Scientist: The target is a putative restriction endonuclease domain-containing protein from Nocardioidaceae: MSLAEFETLPDTLHAEWVNGEVIVSPPGEIPHQATGSRILVLLANTFPDLTVIAEGGIRTGMSRRIPDVLVLRAEEKGQWAEQPPLIVVEVLSPSTRSEDLFRKPEEYRVAGVEQYWIVDRELRSLTVLSNAETGWDVTLELHDSDPVGSVLVEGYGSVRIDLHKIL

The starting binder is a nanobody: EVQLQASGGGLVQAGGSLRLSCAASRSTLSFLISGWYRQAPGKQRELVASILGKINKYYPDSVKGRFAISRDNAENTVYLQMNSLKPEDTAVYYCNTWTGRARGFWGQGTQVTVSS

Structure prediction before any mutation:
């Protein structure tokens, strides 16, 4: 399917376009959605001057992605963010795990995403990748045995994360 | 442009074990994300193990408890230990990795055949 054809699809369809391939996802299970919502609330409360949204679209070169949570610098219009996000959050599911781990990191890095948050409900972990000149750096790893930490959003301050409050 | 080579496959009877290895050529960068996939004839490639960062190891239910992924960053090598093998584990096994800057490319894979 061409990109132009993809962009005519109903905006109520949760679909991504990846270099001509359309990926349609069913709604996430309730616990998955709840984790996403808790992260959204955390980020929106911490950064009231930023735009924090669920299921917003992002353009990433040859892809159109709909991450679970986006943090944006400026008010964007329309369906797709046009400026690089500060944060992209993906909450892993069995159907998206391979994409989130092995395809999306490079797409988001090249698109200029500053931080990529990977949340794994099954392993009960959160990993923050930060975009640096040398590529992605791991700047936070949280688990049940070490569940609290902070990450700096350059120019906007730190967010304190308690993994047990978001899983 | 990291080239990946998977090896260690072979023919084994059900209940047996194999250890696969995946080495990266021409790279001194530590692996950030590594994974093992398999593809049986006529089926889609499926993820059977992944490791993110230092300690996040994932397995789907079909192999959990039987397969173990590990990584030796000093040797730029990722391993898959496969125990209690079943005929349904018969497939070509591939590795994939990501160093945070350079994608590893899937090699030709290594055949694992489990006879009943």
């Amino acid at each position: 399917m061409s990109l132009a054809e993809f962009e005519t699809l109903p905006d109520t369809l949760h679909a991504e376009w990846v270099n001509g391939e359309v990926i349609v996802s069913p709604p996430g299970e309730i616990p998955h959605q709840a984790t996403g919502s808790r992260i959204l609330v955390l980020l929106a409360n911490t950064f009231p001057d930023l735009t924090v949204i669920a299921e917003g679209g992002i353009r990433t070169g040859m892809s159109r992605r709909i991450p679970d949570v986006l943090v944006l610098r400026a008010e964007e219009k329309g369906q797709w963010a046009e400026q690089p996000p500060l944060i992209v959050v993906e909450v892993l599911s069995p159907s998206t795990r391979s994409e989130d781990l092995f395809r999306k990191p490079e797409e988001y890095r090249v698109a200029g995403v500053e931080q990529y948050w990977i949340v794994d409900r099954e392993l009960r972990s959160l990993t923050v990748l930060s975009n640096a000149e040398t590529g992605w750096d791991v700047t936070l790893e949280l688990h049940d045995s070490d569940p609290v930490g902070s990450v700096l959003v350059e120019g906007y301050g730190s967010v304190r994360i308690d993994l047990h409050k978001i899983l | 442009e990291v080239q990946l080579q998977a090896s260690g496959g072979g023919l084994v009877q059900a209940g047996g074990s194999l250890r696969l290895s995946c080495a990266a050529s021409r790279s001194t960068l530590s692996f950030l994300i590594s994974g093992w996939y398999r593809q049986a004839p006529g089926k889609q490639r499926e993820l059977v193990a992944s490791i993110l960062g230092k300690i996040n190891k994932y397995y789907p239910d079909s192999v959990k408890g039987r397969f173990a992924i590990s990584r030796d960053n000093a040797e730029n090598t990722v391993y898959l230990q496969m125990n209690s093998l079943k005929p349904e584990d018969t497939a070509v096994y591939y590795c994939n990795t990501w160093t945070g800057r350079a994608r590893g490319f899937w090699g030709q894979g290594t055949q694992v055949t489990v006879s009943s």

Where do they meet?

Colleague: Every structure and binding effect we discuss is a computed prediction, with nothing measured. Numbering is sequential along each chain, not by antibody convention. On the target's helices, F102 is surrounded by binder I33, Y37, S50 and N96. On its strands, I118 and T127 meet binder L52, and L129 meets binder L32. The backbones of binder K54 and G100 hydrogen-bond to target E141 and W136, respectively.

Scientist: What happens with L52F and Y58F, in the binder's CDR2 loop?

Colleague: The pair ranks far lower than the start, which remains the working design. L52 originally rests against target I118 and T127, and Y58 against R97 and E122, but the variant has no reliable placement. Added bulk at 52 or the lost hydroxyl at 58 could be responsible.

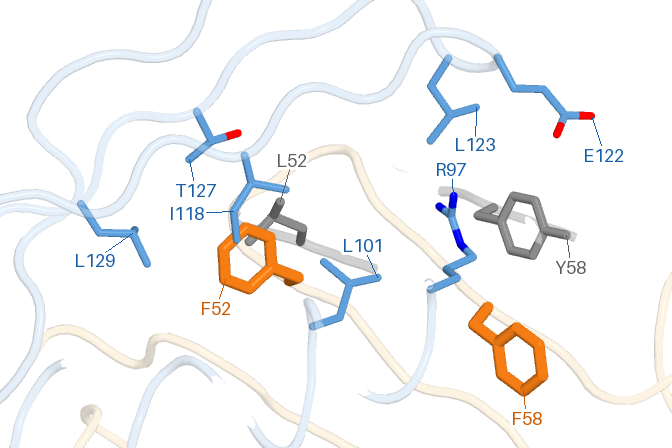
L52F and Y58F near target R97, I118, E122 and T127, with old side chains gray, new ones orange and target residues blue. Each close-up shows one of several predicted models, with close polar atoms joined by dashes; the text goes by what most predictions agree on, which may be fewer bonds.

Scientist: And I33L, in CDR1?

Colleague: It is predicted to be very harmful. I33 lies against target L101 and F102, and with leucine the binding arrangement becomes uncertain. Both are hydrophobic and equal in size, so isoleucine's branch close to the backbone probably matters.

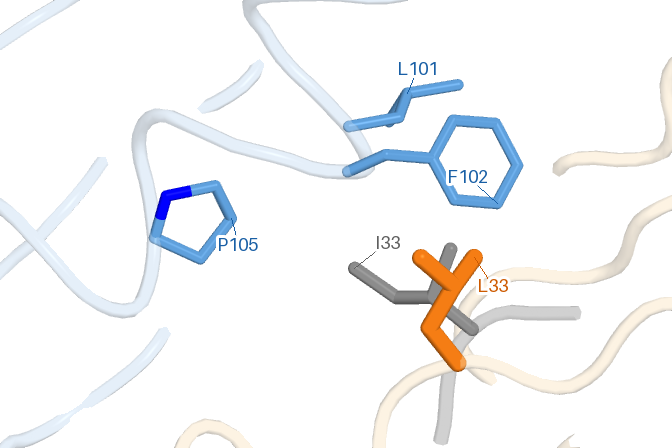
I33L beside target L101, F102 and P105.

Scientist: How about G35A, G53D and R103A, one in each CDR?

Colleague: That variant is far inferior by the score. The original residues only graze target F102, E141 and E106, respectively, and the replacements cannot be placed confidently. Aspartate might repel E141, or alanine might crowd position 35, but this round cannot separate the causes.

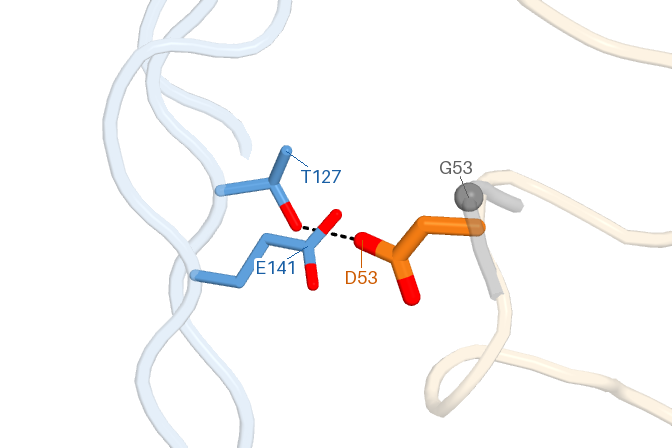
G53D beside target T127 and E141.

Scientist: What do S34L in CDR1 and N56A in CDR2 do?

Colleague: They make the nanobody much less likely to bind, by the model, and no dependable complex emerges. S34 only brushes target F102, whereas N56 hydrogen-bonds to target S125, T127 and H143. Alanine's side chain cannot make those bonds, a plausible cost, though the leucine may contribute.

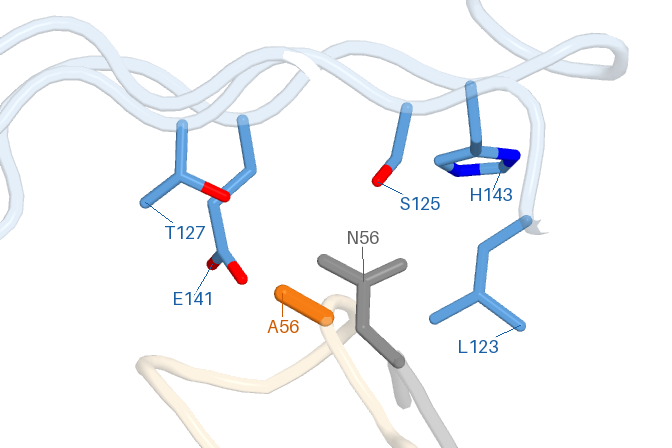
N56A near target S125, T127 and H143.

Scientist: Suppose CDR2 takes S50T, L52Y and N56G.

Colleague: It ranks lower than the start. The mutations alter S50's contact with target F102, enlarge the residue facing I118 and T127, and remove N56's hydrogen-bonding amide. Any of these could hurt, and the new geometry is too uncertain to say which.

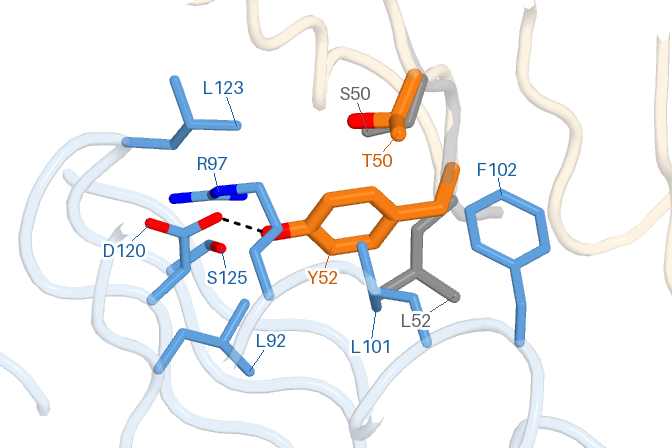
L52Y and S50T near target R97, L101, F102 and D120.

Scientist: What about I33E in CDR1?

Colleague: It ranks far lower, without a trustworthy bound structure. Glutamate puts a charge where isoleucine covers target L101 and F102. Burying a carboxylate against nonpolar groups is costly, which probably adds to the shape requirement suggested by leucine.

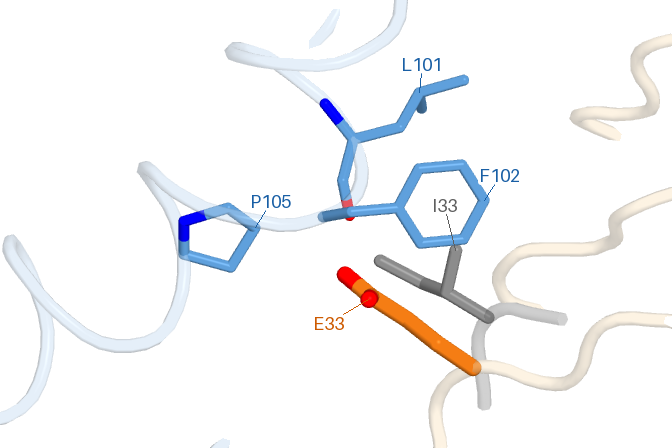
I33E beside target L101, F102 and P105.

Scientist: And K54N with Y59K, both in CDR2?

Colleague: Together they are predicted to be very harmful, leaving the nanobody's placement unresolved. K54 bonds to target E141 through its backbone, which asparagine could also do, and Y59 hardly reaches target E122. Those contacts don't explain so large a drop.

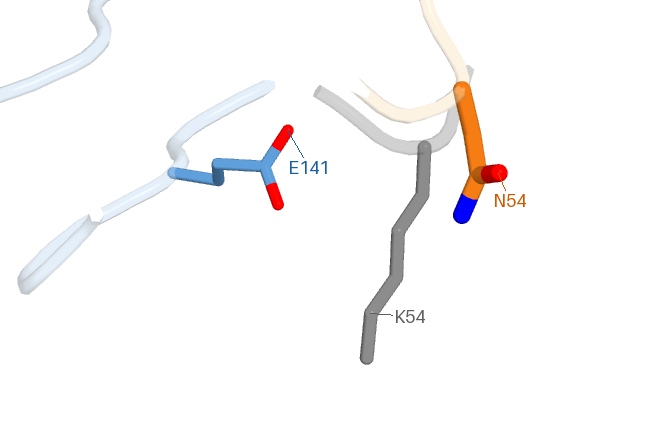
K54N near target E141, with the variant laid onto the earlier design's pose.

Scientist: How does S34R fare in CDR1?

Colleague: By the score it is far inferior, so the working design is still the start. Serine has only glancing contact with target F102, and arginine yields no credible arrangement. Space may be limited here, which would also fit the round containing S34L.

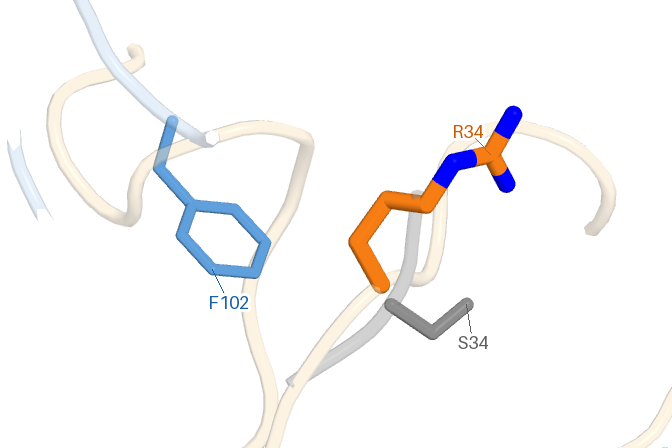
S34R near target F102, with the variant overlaid on the earlier design's pose.

Scientist: What comes of K54S and I55V in CDR2?

Colleague: This pair ranks higher and becomes the working design. S54 keeps the backbone hydrogen bond to target E141 and adds one through its hydroxyl, a good partner for a carboxylate. Where I55 leans on target H143, the smaller V55 only skims H143 and E141. The added bond may explain the gain, though both mutations arrive together.

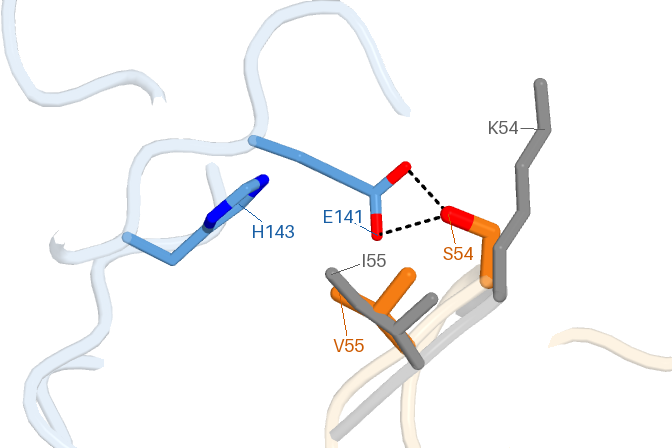
K54S and I55V beside target E141 and H143.

Scientist: And L32I in CDR1?

Colleague: It is predicted to be helpful and is carried forward. L32 contacts target L129 and V138, while I32 keeps just V138. Its neighbour I33, however, gains contact with target P105. The different branching may seat the loop better across this nonpolar surface.

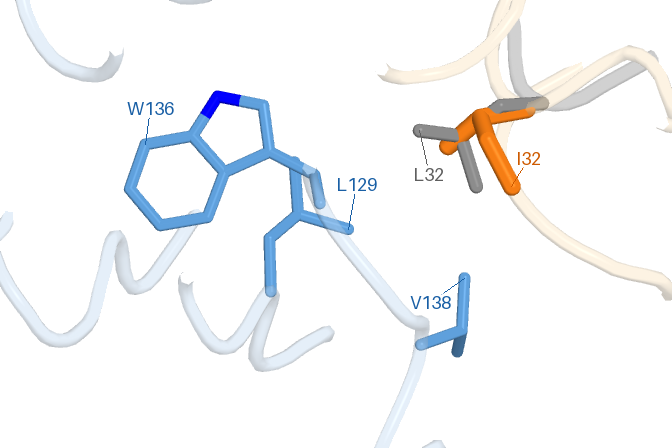
L32I near target L129, W136 and V138.

Scientist: What if I32L in CDR1 comes with G53N and S54G in CDR2?

Colleague: The result ranks about level with the working design and is not adopted. L32 trades target V138 for L129, and G54 loses serine's bonds to target E141. Meanwhile N53, replacing a glycine with little contact, reaches V138 and hydrogen-bonds to E141, which also gains a bond from binder N56. The gains may offset the losses.

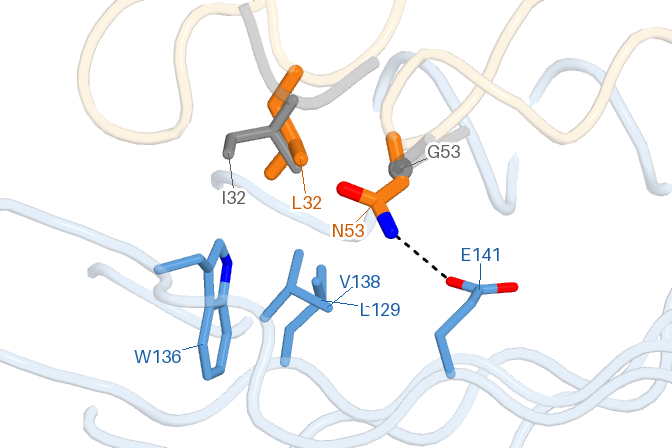
I32L and G53N near target L129, V138 and E141.

Scientist: How do S30N, K57Y and R101F fare, one in each CDR?

Colleague: They are superior by the score, and all join the working design. Position 30 has no stable target contact either way, and 57 still only grazes target L123. R101 hydrogen-bonds to the backbone of target E133 and T134 but sits near the positive R109. F101 instead lies against T134 and G135, and its backbone bonds to R109. Relief of charge repulsion may outweigh the losses, which include binder I33's contact with P105 and Y58's with E122, but R101F is never tested alone.

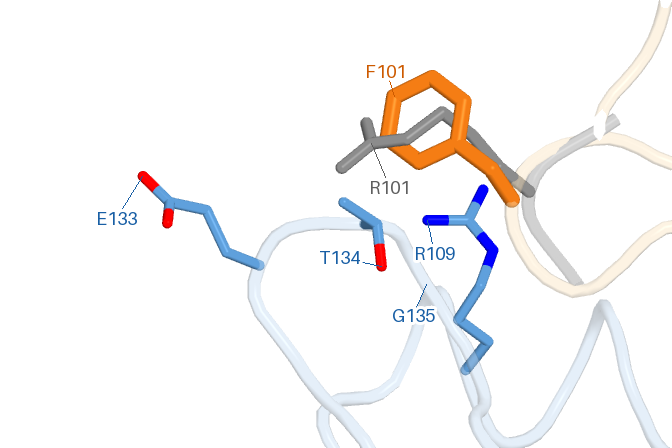
R101F near target R109, E133, T134 and G135.

Scientist: What about L52Y and G53R in CDR2?

Colleague: Binding becomes much less likely, by the model. L52 now nestles among target L101, I118 and T127, with G53 just reaching E141, and the variant has no convincing placement. Every round with an aromatic at 52 ranks lower, suggesting crowding, although each includes other mutations.

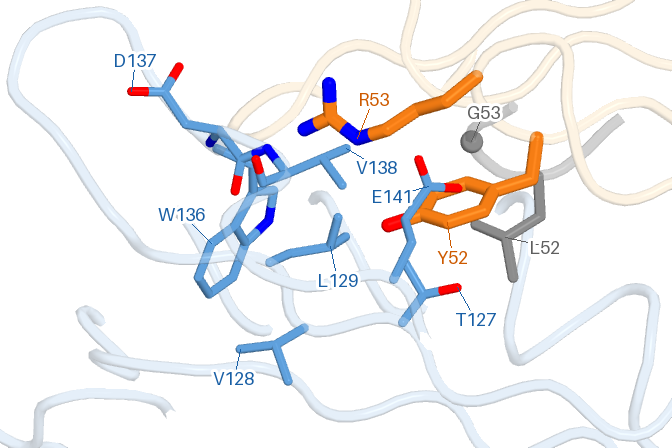
L52Y and G53R near target T127, L129, V138 and E141, with the variant laid onto the earlier design's pose.

Scientist: And S54G alone in CDR2?

Colleague: It ranks far lower, so serine stays. The backbone bond to target E141 survives, but the hydroxyl's bond disappears, and glycine may loosen the loop. The earlier variant containing S54G perhaps holds level because N53 and N56 supply other bonds to E141.

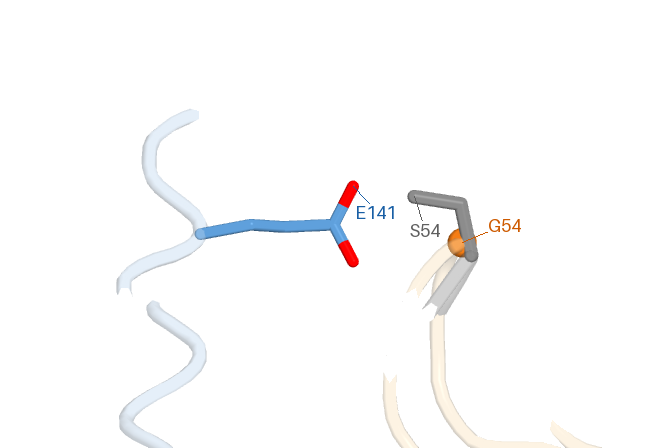
S54G beside target E141.

Scientist: What does L52Q do in that loop?

Colleague: It is predicted to be very harmful and is set aside. Leucine's fit against target L101, I118 and T127 gives way to an uncertain complex. Glutamine is similar in size but polar, so this spot seems to need hydrophobic character.

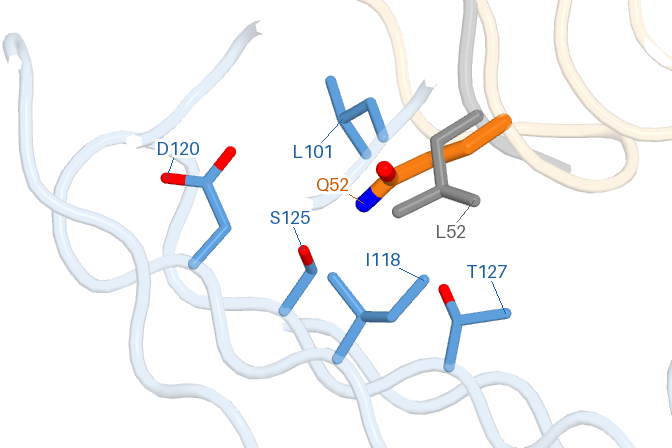
L52Q near target L101, I118 and T127.

Scientist: How about W98Y in CDR3?

Colleague: It ranks higher and is kept. Tryptophan contacts target P105, E106, R109 and W136. Tyrosine gives up R109, retains the others and adds a hydrogen bond to E106, while binder I32 gains contact with target L129. A smaller ring with a hydroxyl appears to suit this partly nonpolar, partly charged patch.

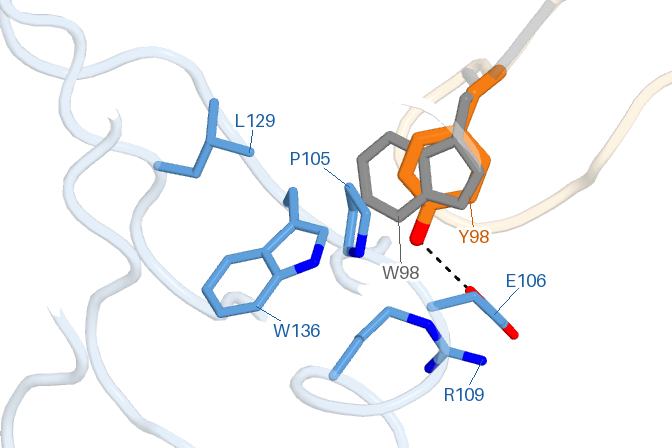
W98Y among target P105, E106, R109 and W136.

Scientist: Which design is best overall?

Colleague: The one carrying S30N, L32I, K54S, I55V, K57Y, W98Y and R101F. It ranks far higher than the start, with a confidently predicted interface: EVQLQASGGGLVQAGGSLRLSCAASRSTLNFIISGWYRQAPGKQRELVASILGSVNYYYPDSVKGRFAISRDNAENTVYLQMNSLKPEDTAVYYCNTYTGFARGFWGQGTQVTVSS

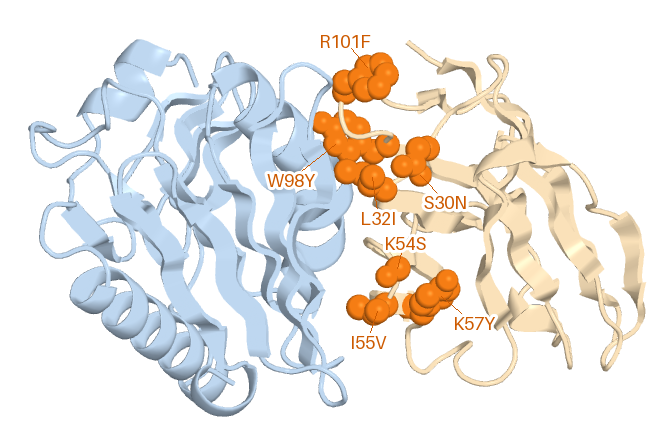
The whole final complex, with the target pale blue, the binder pale orange and side chains that differ from the start as orange spheres.

Scientist: What does this target want from a binder?

Colleague: The predictions favor a closely fitted hydrophobic centre: isoleucine at 33 against target L101, F102 and P105, leucine at 52 against L101, I118 and T127, and isoleucine at 32 against L129 and V138. Binder Y37, S50 and N96 also enclose F102.

Around that centre, they favor hydrogen-bond donors facing the target's acids: serine at 54 for E141, tyrosine at 98 for E106 and, less certainly, asparagine at 56 for D120 and nearby S125. Binder K64's salt bridge to target E122 and G100's backbone bond to W136 persist, though no mutation tests them. An uncharged residue at 101 may suit the neighbourhood of target R109.

They argue against reshaping or charging position 33, putting glutamine at 52 or arginine at 34, and removing the hydroxyl at 54 without another partner for E141. Aromatics at 52 and charges at 53 also look unfavorable, although that evidence comes only from combined mutations.